# Editing a nanobody against UPF0102 protein A2912_02570

A tryptophan sits right beside a second tryptophan on a helix of the UPF0102 protein A2912_02570, from Candidatus Buchananbacteria. Their broad indole rings, together with a histidine, two tyrosines and a lysine, form most of the site studied here. The binder is a 124-residue nanobody. Every structure and outcome below comes from computation, and no binding has been measured.

Target sequence (possibly one domain of the protein): MDRLSLGKIGEKYARHYLWWRGYKILTANYRKRFGEVDLICKKGRTVVFVEVKTRRGLAAGWPEEAVTPEKLEKIMAAGLSYLAESRRRSDWRIDVLSILVNDQNQPIEIKHFKDVN

Starting nanobody: QVQLVESGGGLVQAGGSLRLSCAASERTLEDYAMGWFRQAPGKEREFVAAINWILFLTDYADSVKGRFTISRDNNKNTISLQMNSLKPEDTAVYYCAAKRLRGSYRDPEYYEHWGQGTQVTVSS

In silico complex, binder last:
Amino acid sequence: MDRLSLGKIGEKYARHYLWWRGYKILTANYRKRFGEVDLICKKGRTVVFVEVKTRRGLAAGWPEEAVTPEKLEKIMAAGLSYLAESRRRSDWRIDVLSILVNDQNQPIEIKHFKDVN
Amino acid sequence: QVQLVESGGGLVQAGGSLRLSCAASERTLEDYAMGWFRQAPGKEREFVAAINWILFLTDYADSVKGRFTISRDNNKNTISLQMNSLKPEDTAVYYCAAKRLRGSYRDPEYYEHWGQGTQVTVSS
Repeated sequence: MDRLSLGKIGEKYARHYLWWRGYKILTANYRKRFGEVDLICKKGRTVVFVEVKTRRGLAAGWPEEAVTPEKLEKIMAAGLSYLAESRRRSDWRIDVLSILVNDQNQPIEIKHFKDVN
Repeated sequence: QVQLVESGGGLVQAGGSLRLSCAASERTLEDYAMGWFRQAPGKEREFVAAINWILFLTDYADSVKGRFTISRDNNKNTISLQMNSLKPEDTAVYYCAAKRLRGSYRDPEYYEHWGQGTQVTVSS
């Protein structure tokens, strides 16, 4: 229950953060059988596939878990399918947005890791 | 549909301080960014400060950075602009504005909702 709510809260904060930083949100929760992308956005001429990781609590700080190579490949496959379906010939990259919230679901920290692929 | 009402303007001596407030209608502002703009006689309306409602991220025009602070109070649907170390050049009508999450928060053209303005006059 908290994990479903946490995921939706994280995606809302991610959209606000990316917009504030000059990104244009193109779509959310783009799913294919072979992968999915949490957010697809545009910065300048570059289409950015964003993986959103959200965590609640203050214990131990951030998890050391990076997005695995397998997950990155699935994100890439889904993102490239988006480009093909939308007839875009843009440069692209994968970013990770890590969001820490407190017990009231207020954002404590947002870290943006650009071009992780 | 969002109604904005500014208050707190007035006359102040150079070096002094003022606090402007902007009350929004009772509707939620979670999908909004809010900002302050100002317009001096004969000049275009210019960006002063903006705040993302839910993230508390802020930005300022270079001319006010370090002297002005934008903040929000969720409980009252209010944003404030604390203006310290005021200069005669800060004399203007100050406008509160709100926009949905599209376009630049620095560009007044993207703001859908505006208050009536409040006069700030800084005497030398």

Numbering runs sequentially along each chain and follows no antibody scheme. The target presents K12, Y13, H16, Y17, W19 and W20 on helix, P107 on a loop and I110 on a strand. The nanobody reaches them with its three binding loops, CDR1, CDR2 and CDR3. Each mutant is made from and compared with the template, the best design so far. Edits always refer to the nanobody.

## A33L/R100A

The mutant A33L/R100A scores below the template. Before the edits, A33 in CDR1 rests against target W19, and R100 in CDR3 only grazes it. The mutant cannot be placed reliably, so its contacts are unknown. Leucine may overfill a space suited to a methyl group, but the loss of arginine could also matter.

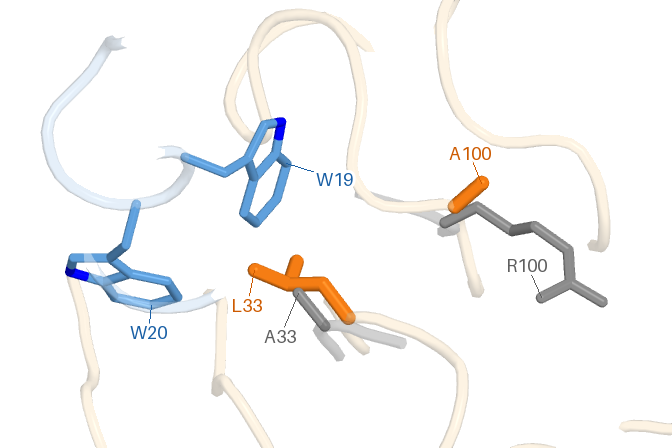
A33L/R100A near target W19 and W20, with old side chains in gray, new ones in orange and target residues in blue. Only one of the repeated predictions is pictured each time, with dashes for its possible hydrogen bonds; only those that persist from model to model count as bonds in the text.

## I54K/D59I

With I54K/D59I, predicted affinity falls. In CDR2, I54 lies against target K12, Y13 and H16, while D59 only brushes W20. No dependable pose emerges for the mutant. A lysine at 54 would bring positive charge close to target K12, a plausible cost, although this pair cannot separate the two edits.

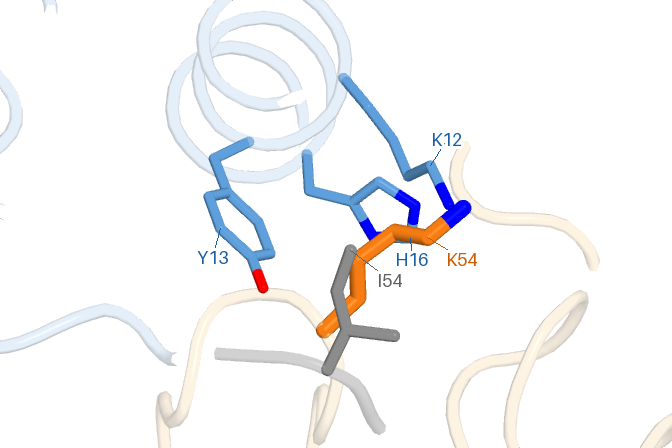
I54K beside target K12, Y13 and H16, with the mutant laid onto the template's pose.

## N52L

N52L is predicted to bind far better. The original asparagine in CDR2 hydrogen-bonds to target H16 and touches W20. Leucine gives up that bond but lies against H16, W19 and W20 together. Elsewhere, nanobody D31 gains a hydrogen bond to H16, and A50 comes into contact with W20.

The likely lesson is that a space lined by three rings suits a hydrocarbon side chain, especially when another residue can satisfy the histidine. This mutant becomes the template.

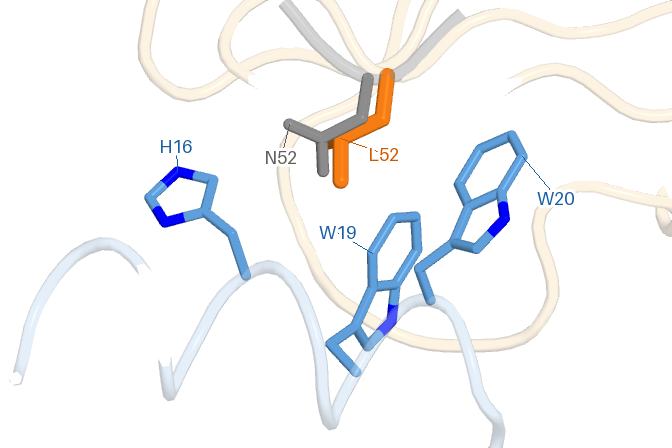
N52L among target H16, W19 and W20.

## R102L

R102L is predicted to be harmless, with no clear gain. Arginine and leucine at this CDR3 position both merely skim target W19. Added hydrophobicity probably earns little where so little surface is buried. The template keeps R102.

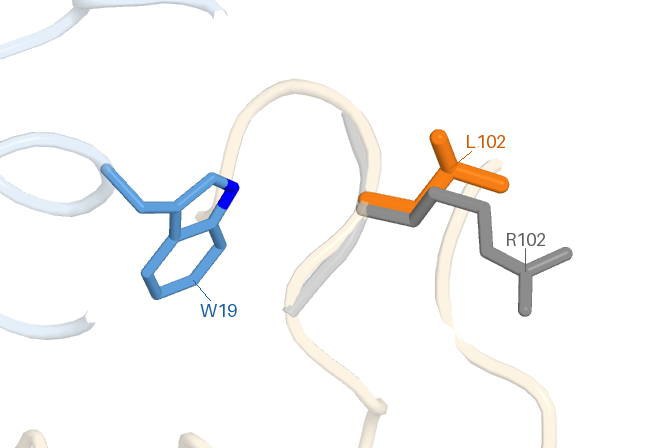
R102L near target W19.

## E30D/F56G

The pair E30D/F56G scores above the template. In CDR1, E30 makes a salt bridge with target K12 and a backbone hydrogen bond to H16; the shorter aspartate keeps only the latter. Position 56 in CDR2 has no lasting target contact as either phenylalanine or glycine.

The contacts do not explain the gain. Glycine may ease the turn of the loop, but neither edit is tested alone. Both are carried into the new template, which does without the salt bridge.

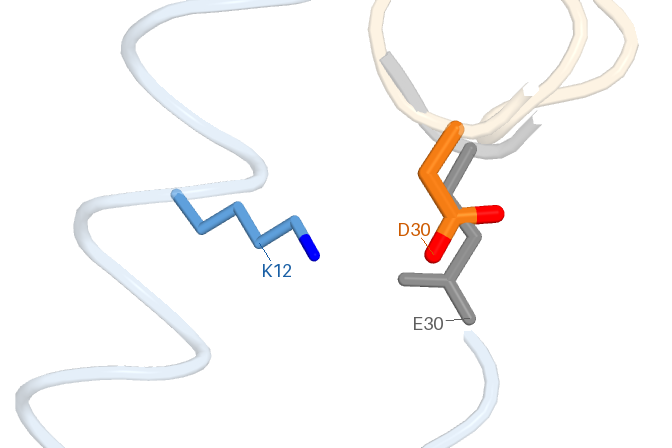
E30D next to target K12.

## L52G/Y105A

L52G/Y105A is predicted to bind far worse. In the template, L52 meets target H16, W19 and W20, and Y105 in CDR3 covers both tryptophans. The mutant has no trustworthy pose. Removing two large side chains presumably strips much of the packing from these rings, though each edit's share is unknown.

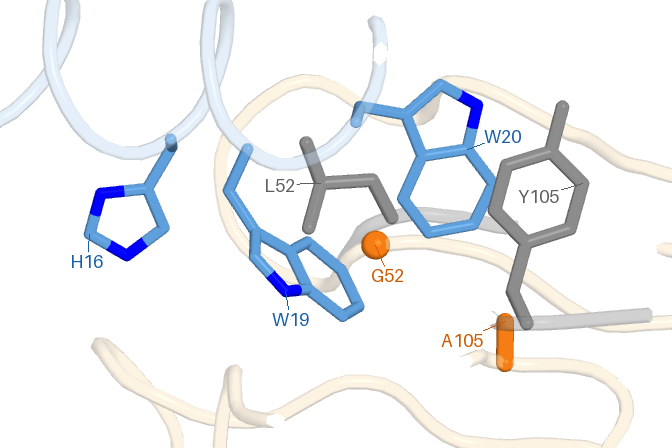
L52G/Y105A facing target H16, W19 and W20.

## D31S

D31S is predicted to be harmful. The aspartate in CDR1 hydrogen-bonds to target H16, whereas serine hardly reaches it. Serine can form hydrogen bonds too, but it is shorter and uncharged. This single edit suggests that the reach of the carboxylate, its charge, or both are useful here.

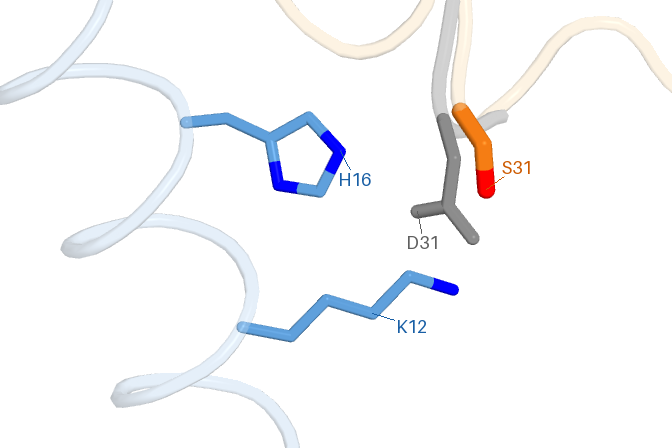
D31S near target K12 and H16.

## D31L/L52K

Predicted affinity falls sharply with D31L/L52K. The template uses D31 to hydrogen-bond with target H16 and L52 to fill the space between H16, W19 and W20. The mutant's placement is too uncertain to give contacts. Both edits look mismatched: leucine's side chain cannot form the hydrogen bond, and lysine puts a charge where it may be costly to bury.

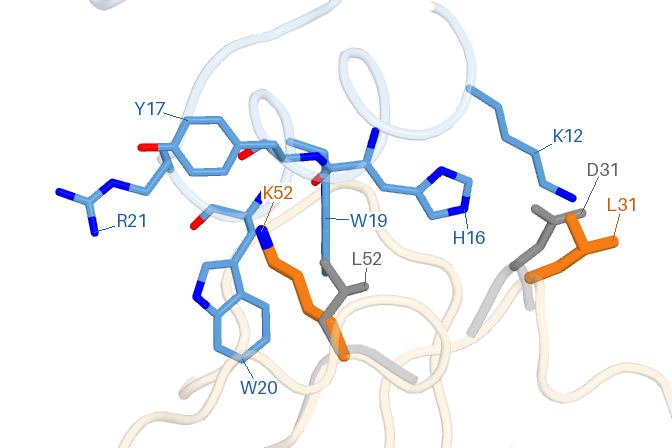
D31L/L52K laid onto the template's pose, near target K12, H16, Y17, W19, W20 and R21.

## I54R

I54R scores far below the template. Isoleucine sits against target K12, Y13 and H16, and with arginine no convincing pose remains. This time the edit stands alone, so the loss belongs to position 54. Together with the earlier lysine mutant, it suggests that a long, positively charged side chain fits poorly beside K12.

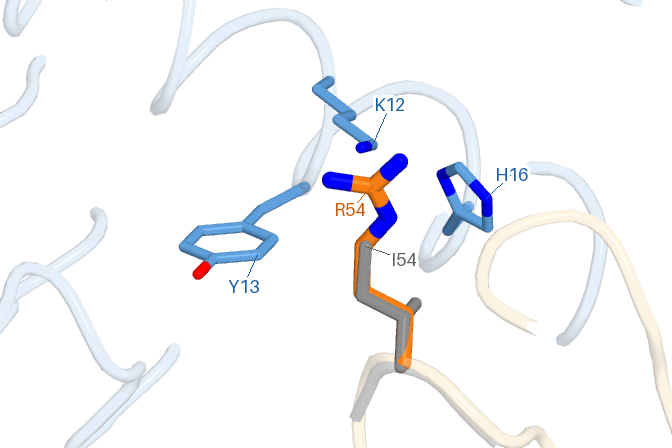
I54R by target K12, Y13 and H16, with the mutant superposed on the template's pose.

## D30N/L57I

The mutant D30N/L57I is predicted to bind worse. Position 30 keeps its backbone hydrogen bond to target H16 but loses its negative charge. In CDR2, L57 touches target Y17 and W20, while isoleucine retains only W20. Branching closer to the backbone may shorten its reach, though the lost charge could contribute as well.

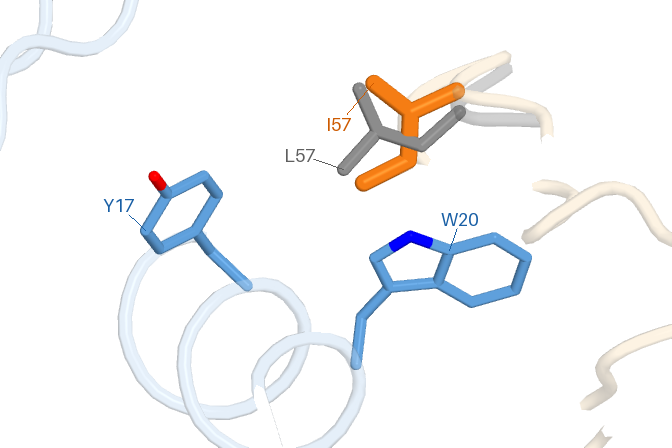
L57I alongside target Y17 and W20.

## L55V/L101M

L55V/L101M is predicted to be very harmful. L55 in CDR2 spans target Y13, H16, Y17, P107 and I110. Valine, one carbon smaller, keeps only Y13 and P107. In CDR3, methionine at 101 meets target H16 and W19 just as leucine does. The shrunken contact at 55 is the more visible explanation, but neither edit is isolated.

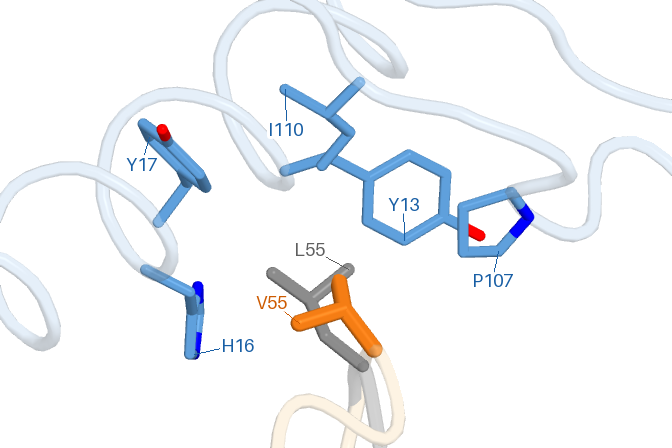
L55V with target Y13, H16, Y17, P107 and I110.

## D31N/L101F

With D31N/L101F, predicted affinity drops. Asparagine preserves the hydrogen bond from position 31 to target H16, and phenylalanine preserves the contacts of position 101 with H16 and W19. Since the partners are unchanged, they do not account for the result. A neutral amide may make a weaker bond, or the rigid ring may fit less well.

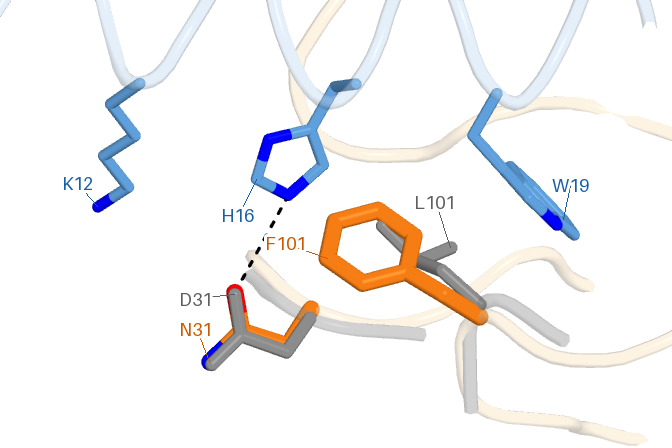
D31N/L101F around target K12, H16 and W19.

## Y105H

Y105H scores level with the template. Tyrosine contacts target W19 and W20; the smaller histidine keeps only W20, while nanobody D59 gains contact with W20. A different ring thus seems acceptable here, perhaps because the new contact offsets the lost one. The template retains Y105.

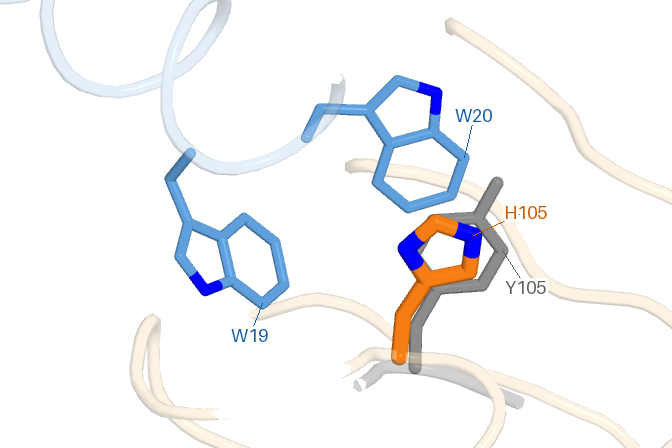
Y105H beside target W19 and W20.

## T58D/L101F

T58D/L101F scores below the template. Position 58 in CDR2 stays at the fringe of target W20 as either residue, and F101 again meets H16 and W19. Elsewhere, nanobody A50 loses contact with W20. Both mutants containing L101F fare worse, which casts suspicion on phenylalanine, although each carries a second edit.

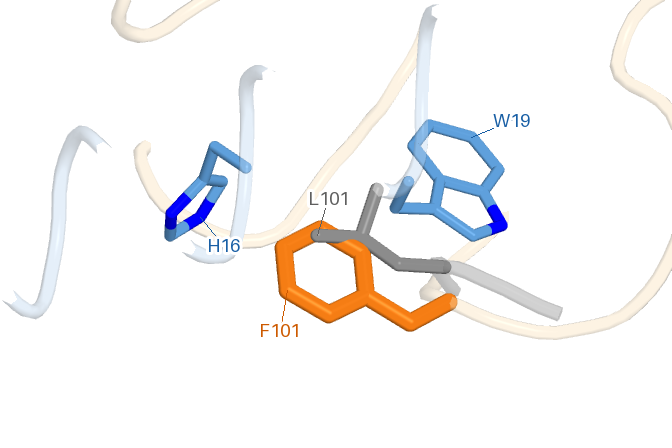
L101F against target H16 and W19.

## D31S/G103S

D31S/G103S is predicted to bind much worse. Serine at 31 again loses the hydrogen bond to target H16. In CDR3, G103 makes a backbone hydrogen bond to target W19, which serine reduces to a glancing contact. Nanobody A50 also parts from W20.

The loss exceeds that of D31S alone, suggesting an added cost from G103S. Glycine may permit a backbone shape or close approach that a side chain obstructs.

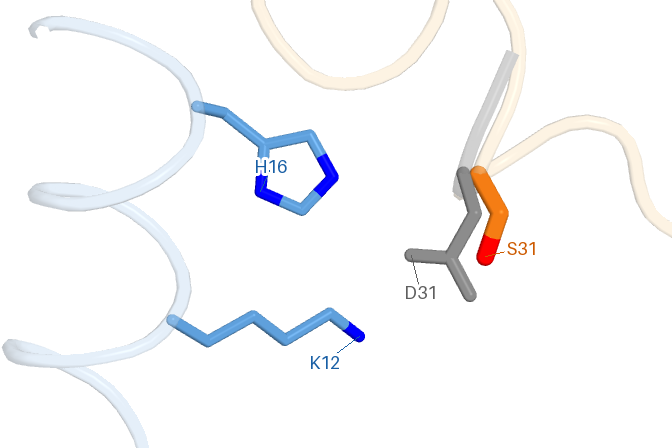
D31S in the vicinity of target K12 and H16.

## I51R

Predicted affinity falls steeply with I51R. Both the old and new residues at this CDR2 position have only marginal contact with target W20, so the interface offers no explanation. In nanobodies this isoleucine usually points into the domain's own core, where arginine could disturb the support for the loop.

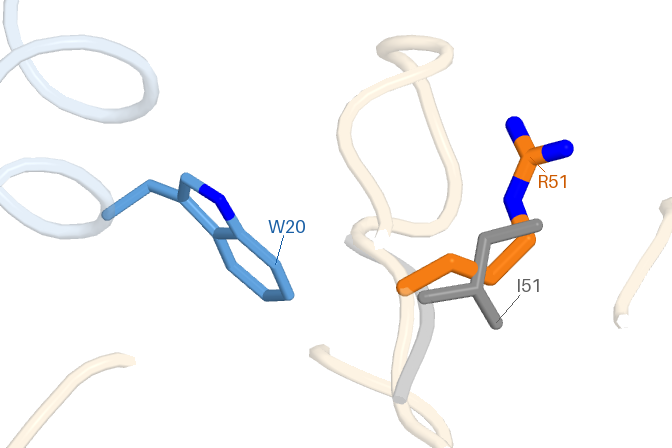
I51R near target W20.

## I54L/R100N

I54L/R100N is predicted to be neutral. Leucine keeps the contacts of I54 with target K12, Y13 and H16, and position 100 remains at the edge of W19. Nanobody L101 gains a backbone hydrogen bond to W19, with no net benefit. Position 54 appears to accept another aliphatic residue of the same size. The template is unchanged.

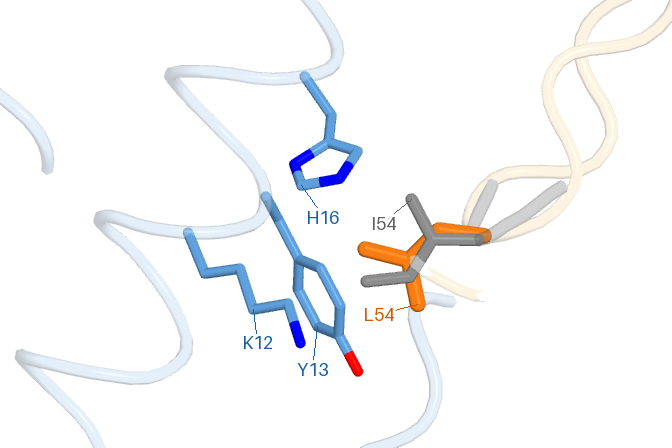
I54L against target K12, Y13 and H16.

## A50I

A50I scores well below the template, a large loss. Isoleucine touches target W20 as alanine does, and nanobody D59 gains contact with that ring. However, nanobody D31 loses its hydrogen bond to H16, and L57 loses Y17. The extra bulk in CDR2 probably shifts the nanobody enough to spoil contacts elsewhere.

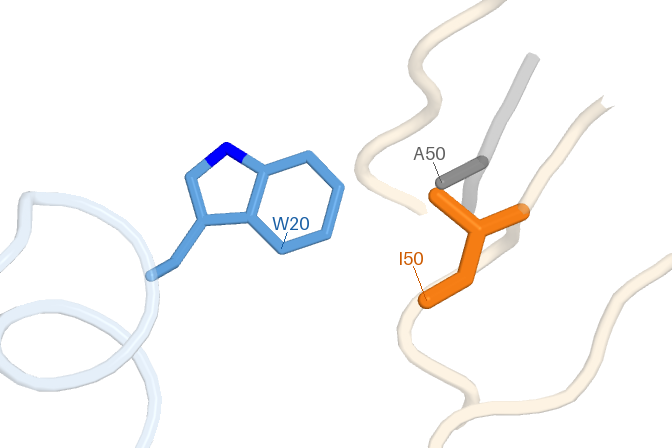
A50I next to target W20.

## The resulting design

The best design carries E30D/N52L/F56G and is predicted to bind far better than the starting nanobody. Its modelled interface is moderately confident.

Final nanobody: QVQLVESGGGLVQAGGSLRLSCAASERTLDDYAMGWFRQAPGKEREFVAAILWILGLTDYADSVKGRFTISRDNNKNTISLQMNSLKPEDTAVYYCAAKRLRGSYRDPEYYEHWGQGTQVTVSS

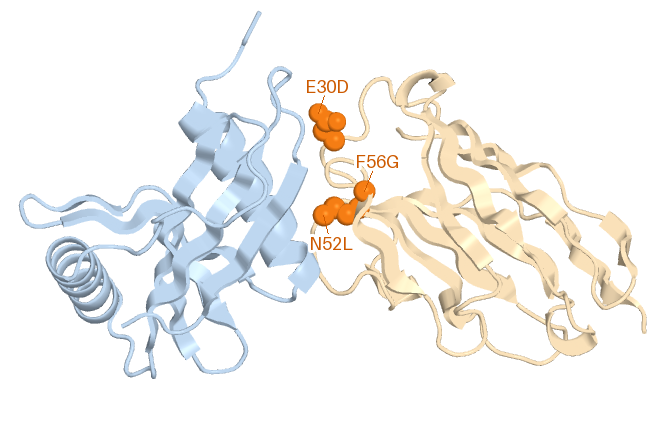
The whole final complex, with the target in pale blue, the nanobody in pale orange and side chains that differ from the start as orange spheres.

## What this target wants from a binder

The predictions favor well-fitted hydrophobic side chains around the target's rings. The clearest case is leucine at nanobody position 52, between target H16, W19 and W20. Position 54 suits isoleucine or leucine against K12, Y13 and H16. Leucines at 55, 57 and 101 extend the packing, although their replacements are tested only in pairs. Position 105 accepts tyrosine or histidine against W20.

The favored polar contacts are few: aspartate at 31 and the backbone at 30 bond to target H16, and the backbone of G103 bonds to W19. A salt bridge to target K12 appears dispensable.

The predictions argue against arginine at nanobody positions 51 and 54, extra bulk at 50 and serine at 31. More tentatively, they disfavor bulk at 33, glycine or lysine at 52, valine at 55, phenylalanine at 101 and a side chain at 103. Hydrophobicity seems to help where it fills a space, and to add little or even hurt where it misses or crowds the rings.